The target was an extensin-like C-terminal domain-containing protein from the Telluria group, or possibly one domain of it. Its site consisted of a leucine-rich helical face and the surrounding loops.

Target sequence: MPQPSAACKRALADATALCPNRNREADGLMGDSAHQQRKSDHNDGNAFDLTHDPESGVDCNLFSKLALLDFRVSYVIWNRQIYNADLAAKGWRPYTGKNGHTHHMHVSVRADLRDIGSPWPWASLES

Starting minibinder, 64 residues: MEESPLNNRVKLELMLEVLGEFEKIIKEEEKKGDNPKVLANAQRMYKKLKKLAKETEAKVKAEQ

The predicted pose of the binder on its target:
């Protein structure tokens, strides 16, 4: 039985610690039944969805770019675009899937780094 | 070794884009004054990211 990765669990936890009252209605760690009927990194626990909630400060226009700075990230889907970290020369490209990802962003992490639960770029600083 | 697949020039470009967006958010929230937590979080992340961008810029220069 696959489990959500430590990397992906930490990403959502860090967003909640930053913005405790953020909207989480579109969050995800494991795929829903539609995801499980087709191949998805959610089904392996190697992806997370973060709800777009700019009023709380969780603005996926910013967080999608911040995610790309993290060493664990394989690709990001946001606002009808996809960015593959290993294809950085191409940058953001149109995403043609059924879900346009306009209410959340999807972040997939590398399988070999899934267990690294270190802080994400939006983690709160408690210095 | 923890290394992002993005090279430092690409990272710097992304950092500068995000910094510009934080500047817009901070200006807007300072005018409105009705979202103090959003403003404080934006200012904190901006300061952290600006420091990181300076460090990344130094790495780009060292790679020349």
């Amino acid at each position: 039985m696959p489990q959500p990765s430590a990397a992906c669990k930490r990403a959502l936890a860090d967003a909640t610690a930053l913005c405790p009252n953020r909207n989480r209605e579109a969050d995800g760690l494991m795929g829903d039944s539609a995801h499980q009927q087709r191949k998805s990194d959610h089904n392996d626990g190697n992806a997370f969805d973060l709800t777009h909630d700019p009023e709380s400060g969780v603005d996926c226009n910013l967080f999608s770019k911040l995610a790309l700075l993290d060493f664990r990230v394989s690709y990001v889907i946001w606002n009808r675009q996809i960015y593959n970290a290993d294809l950085a020369a191409k940058g953001w490209r149109p995403y043609t899937g059924k879900n346009g990802h306009t209410h959340h962003m999807h972040v997939s992490v590398r399988a070999d780094l899934r267990d690294i639960g270190s802080p994400w770029p939006w983690a709160s600083l408690e210095s | 070794m923890e290394e992002s697949p993005l090279n430092n020039r690409v990272k710097l470009e992304l950092m500068l884009e995000v910094l510009g967006e934080f500047e817009k958010i901070i200006k807007e929230e300072e005018k409105k004054g009705d979202n103090p937590k959003v403003l404080a979080n934006a200012q904190r992340m901006y300061k952290k990211l600006k420091k990181l961008a300076k460090e990344t810029e130094a790495k780009v220069k060292a790679e020349q």

The binder's first helix lay along target Leu62, Lys65, Leu66, Leu68 and Leu69, and its second helix reached target Leu18, Trp122 and Leu125. Its N-terminal loop ran past target Phe71 and Ala85. All structures and binding outcomes described here were computed, not measured. Each round modified the baseline, meaning the best design up to that point.

Round 1 tested Ser4Tyr in the N-terminal loop, where the serine only grazed target residues Leu68 to Phe71. The predicted interaction with the target suffered. The tyrosine rested against target Phe71, but the binder shifted and its Leu6 left target Leu68 and Ala85. Accommodating the ring may have cost more than it contributed.

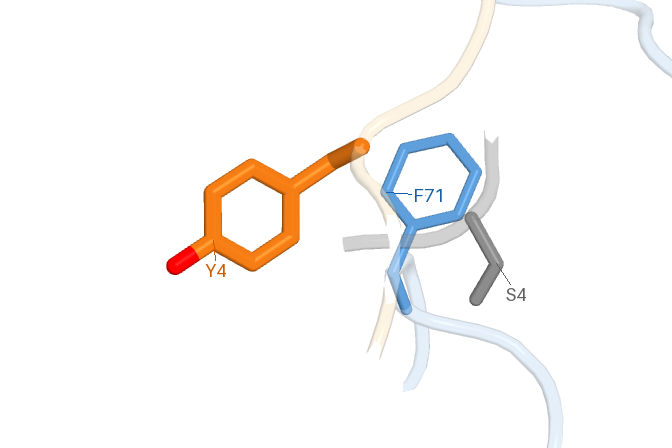
Ser4Tyr beside target Phe71, with the old binder overlaid on the new pose, the old side chain in gray, the new one in orange and the target in blue. Throughout, dashed lines are the polar contacts of just the one model drawn; only those that persist from model to model count as bonds in the text.

Round 2 combined Ser4Phe/Met15Leu, replacing the same serine and a first-helix methionine that touched target Leu69. Introducing the pair lowered the predicted affinity. Both new residues met target Leu69, but the pose moved again, separating binder Lys11 from that leucine and binder Leu14 from target Lys65. An aromatic residue at position 4 may again have been disruptive, although neither substitution was tested alone.

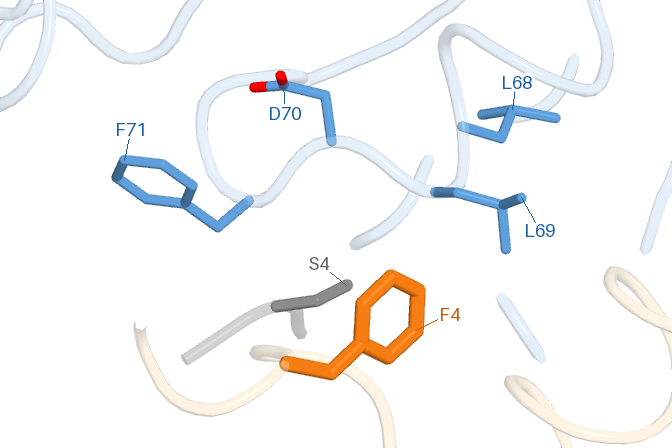
Ser4Phe with target Leu68, Leu69, Asp70 and Phe71.

Round 3 placed Leu14Ile/Phe22Leu in the first helix, where Leu14 lay against target Lys65, Leu68 and Leu69, and Phe22 against target Leu62. This sequence was predicted to bind far more tightly and became the baseline. Both positions kept their partners. Binder Val10 gained target Ala88 and binder Glu21 gained target Asn61 and Lys65, while binder Leu6 and Lys11 lost target Leu68 and Leu69, respectively. The reshaped hydrophobic face probably seated the helix better, but the gain could not be assigned to either substitution.

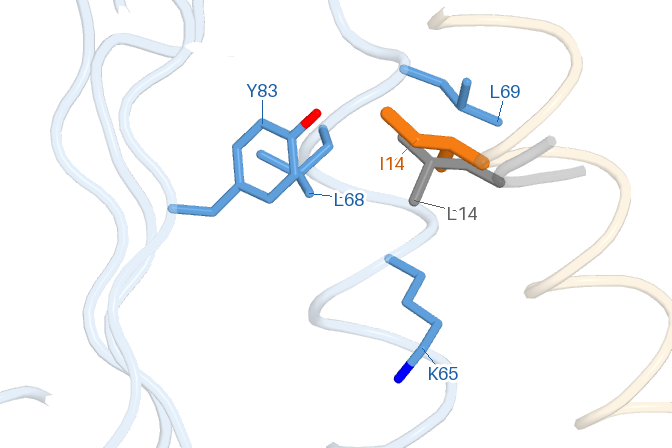
Leu14Ile among target Lys65, Leu68, Leu69 and Tyr83.

Round 4 introduced Glu2Ser/Ile25Tyr. In the loop, Glu2 brushed target Phe71, while Ile25 in the first helix leaned on target Leu62. The pair left a weaker binder in the model. Ser2 remained peripheral, and Tyr25 exchanged the leucine contact for a hydrogen bond to the backbone of target Pro54. The contacts recently gained by binder Val10 and Glu21 disappeared, suggesting that the helix had lost its improved seating.

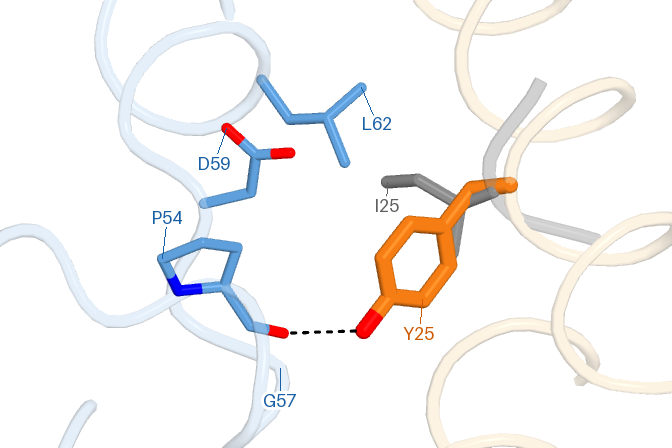
Ile25Tyr with target Pro54, Gly57, Asp59 and Leu62.

Round 5 examined Ser4Met, at a serine that now sat against target Phe71. Relative to the baseline, the computed association was essentially unaltered. The methionine only skimmed target Arg110 and the other contacts held, so the loop apparently absorbed a flexible side chain without benefiting from it.

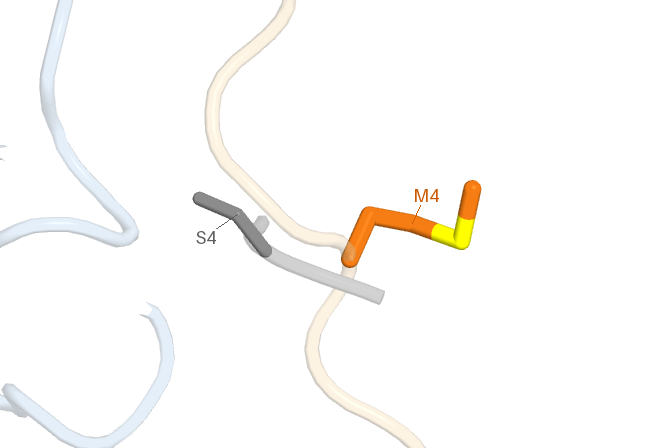
Ser4Met, with the old binder overlaid on the new pose and no target residue near enough to draw.

Round 6 replaced the same neighbor of target Phe71 through Ser4Glu. The modelled interaction suffered. Glu4 formed a backbone-to-backbone hydrogen bond with target Asp86, and binder Leu6 reached target Tyr83 and Ala88. However, binder Pro5, Val10 and Glu21 lost target Ala85, Ala88 and Asn61, respectively. As with the aromatic variants, the penalty seemed to come from rearrangement beyond position 4.

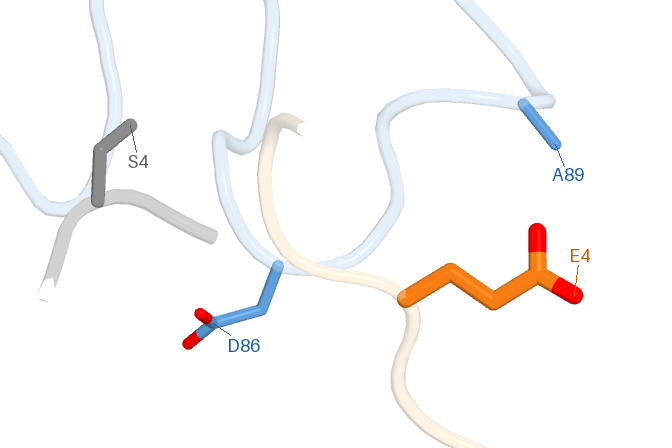
Ser4Glu near target Asp86 and Ala89, with the old binder overlaid on the new pose.

Round 7 tested Val18Tyr in the middle of the first helix, where the valine nestled against target Lys65 and Leu66. The substitution sharply lowered the predicted affinity. No reliable pose emerged, so new contacts could not be assigned. The large ring most likely had no room between the two closely apposed helices.

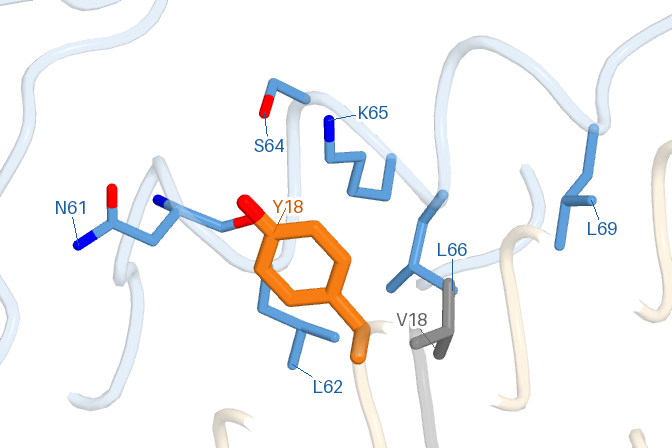
Val18Tyr with target Asn61, Leu62, Ser64, Lys65, Leu66 and Leu69.

Round 8 shortened that valine beside target Lys65 and Leu66 with Val18Ala. The resulting sequence was predicted to bind more tightly and was carried forward as the baseline. The alanine made only glancing contact with target Leu62, Lys65 and Leu66, while binder Ile25 gained target Asp59. Together with the tyrosine result, this suggested a crowded spot where a small side chain let the helix settle. Alanine's preference for helices may also have helped.

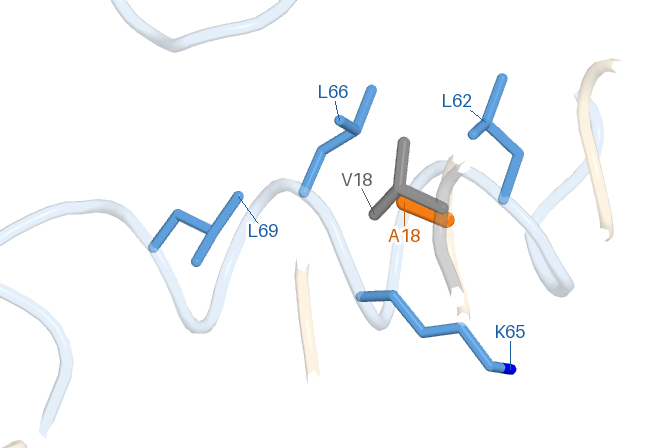
Val18Ala facing target Leu62, Lys65, Leu66 and Leu69.

Round 9 applied Glu21Gln to a first-helix glutamate that touched target Asn61 and Leu62 and formed a salt bridge with target Lys65. The change left an about equally good binder by prediction. Glutamine kept the same neighbors without the salt bridge, implying that this charge pair added little.

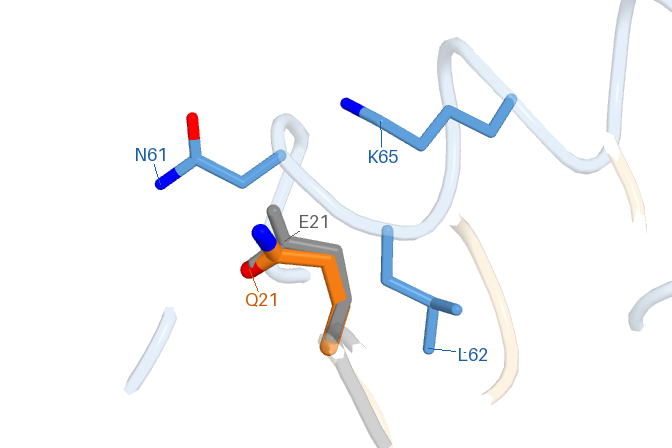
Glu21Gln with target Asn61, Leu62 and Lys65.

Round 10 placed Asn35Glu in the loop between the binder's helices, where the asparagine scarcely reached target Glu55. The modelled association stayed close to that of the baseline. The glutamate was similarly remote, and water presumably screened the two negative charges.

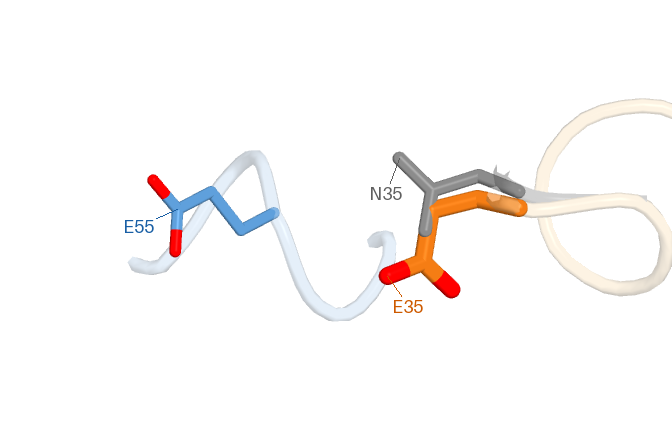
Asn35Glu near target Glu55.

Round 11 tested Leu49Ile in the second helix, at a leucine in marginal contact with target Leu66 and Leu69. The predicted interaction was largely unaffected. Ile49 settled against target Leu66, and binder Met45 traded target Leu18 for Leu66. Hydrophobic contact appeared to be redistributed with no net benefit.

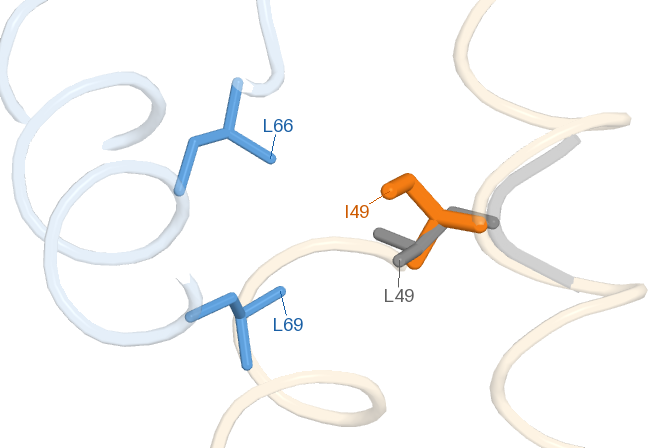
Leu49Ile with target Leu66 and Leu69.

Round 12 combined Glu17Asp/Met45Ser. Glu17 in the first helix lay against target Lys65, and Met45 in the second against target Leu18 and Trp122. Introducing both roughly preserved the computed affinity. Asp17 stayed with the lysine, whereas Ser45 gave up the hydrophobic contacts and hydrogen-bonded to target Glu126. That bond may have offset the loss, although the two substitutions were not separated.

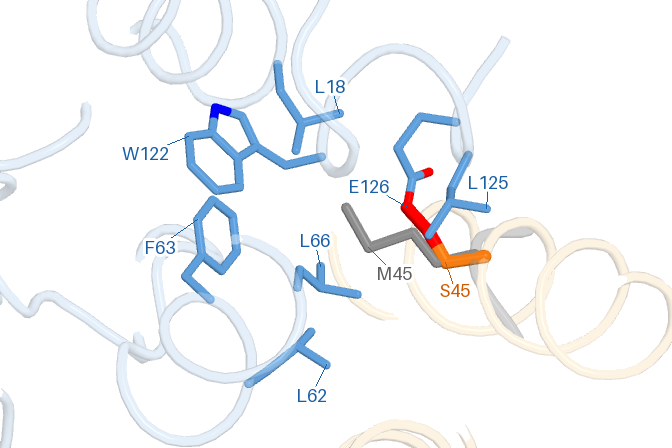
Met45Ser with surrounding target residues, including Leu18, Trp122, Leu125 and Glu126.

Round 13 reversed a charge with Glu21Arg, removing the salt-bridge partner of target Lys65. The sequence was predicted to bind about as tightly as the baseline. Arginine retained target Asn61 and Leu62 and formed its own salt bridge with target Asp59. With both an acid and a base within reach, this position seemed to accept long polar side chains of any charge.

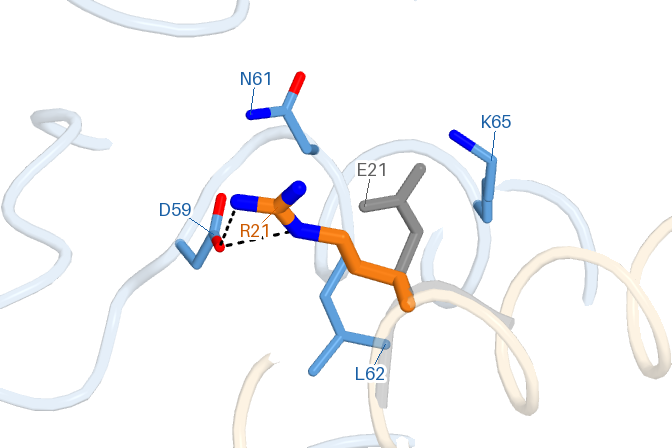
Glu21Arg with target Asp59, Asn61, Leu62 and Lys65.

Round 14 introduced Glu2Phe near the N terminus, where the glutamate now lightly touched target Leu113. It left the binder about equally strong in the model. The phenylalanine found no stable partner, perhaps because the chain end was mobile.

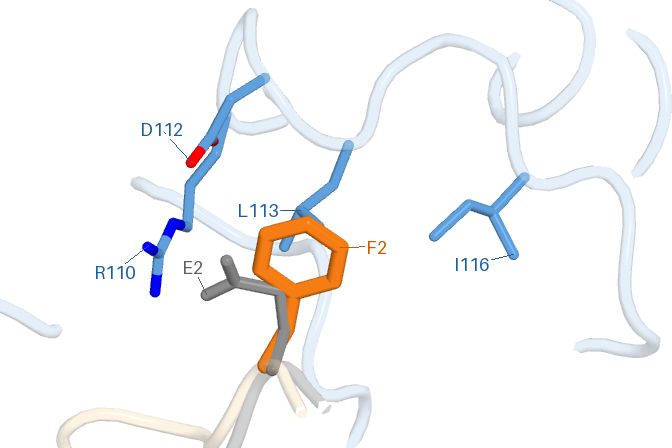
Glu2Phe near target Arg110, Asp112, Leu113 and Ile116.

Round 15 tried Glu2Leu at the same position on the fringe of target Leu113. Relative to the baseline, the predicted association hardly changed. Leu2 did lodge against that leucine, but a contact at the edge of the interface was apparently worth little.

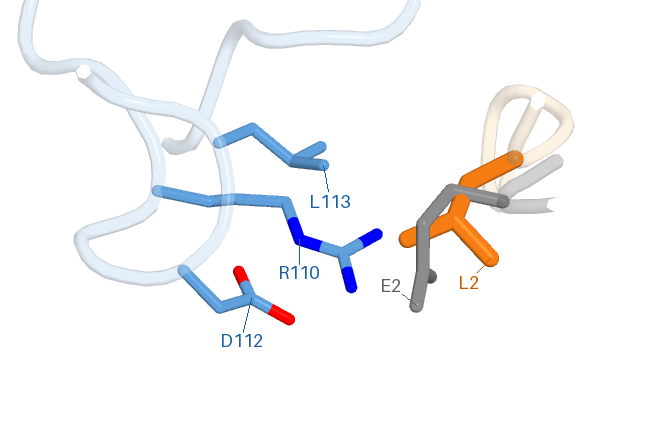
Glu2Leu near target Arg110, Asp112 and Leu113.

Round 16 tested Glu28Lys late in the first helix, at a residue with no persistent target contact. The computed interaction was essentially unaffected. The lysine likewise stayed clear of the target, which probably explained why its charge did not matter.

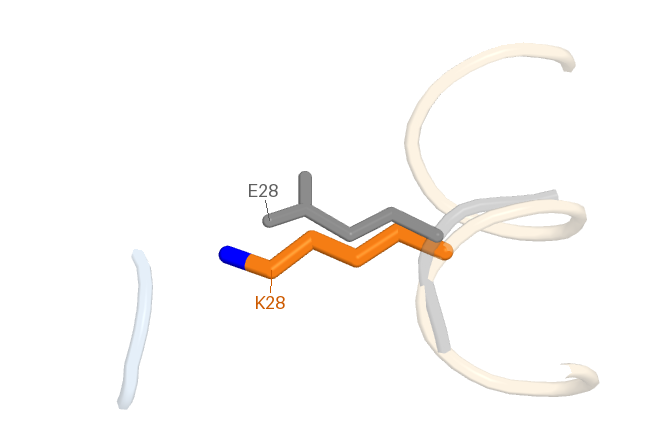
Glu28Lys, with no target residue close enough to show.

The best design overall was the Leu14Ile/Phe22Leu/Val18Ala variant from round 8. It had a confidently modelled interface and was predicted to bind far better than the starting design.

Final sequence: MEESPLNNRVKLEIMLEALGELEKIIKEEEKKGDNPKVLANAQRMYKKLKKLAKETEAKVKAEQ

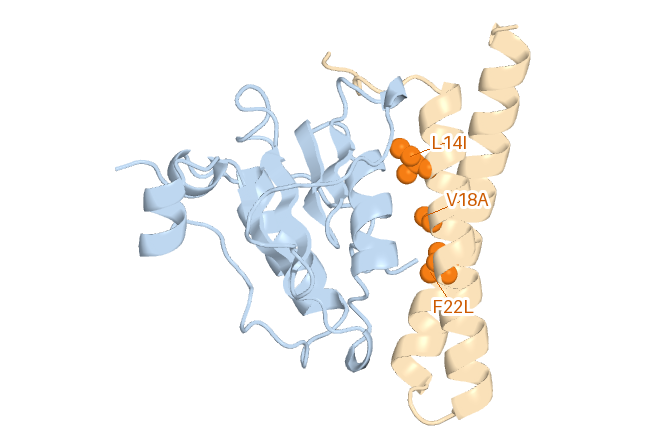
The whole final complex, with the target in pale blue, the binder in pale orange and the side chains that differ from the start as orange spheres.

Overall, the predictions favored an aliphatic first helix fitted closely to the target's leucine-rich face. Binder Ile14 covered target Lys65, Leu68 and Leu69, with binder Met15 also on Leu69, while binder Leu22 and Ile25 met target Leu62. Between them, position 18 did best with a small side chain, and position 21 accepted a long polar one regardless of charge. At the flanks, binder Leu6 and Val10 met target Ala85 and Ala88, and a more tolerant second helix reached target Leu18, Trp122 and Leu125. Changes confined to binder position 2, 28 or 35 offered no predicted gain. The predictions argued most strongly against bulk at position 18, and also disfavored variants with an aromatic or acidic residue at position 4 and the pair that put tyrosine at position 25.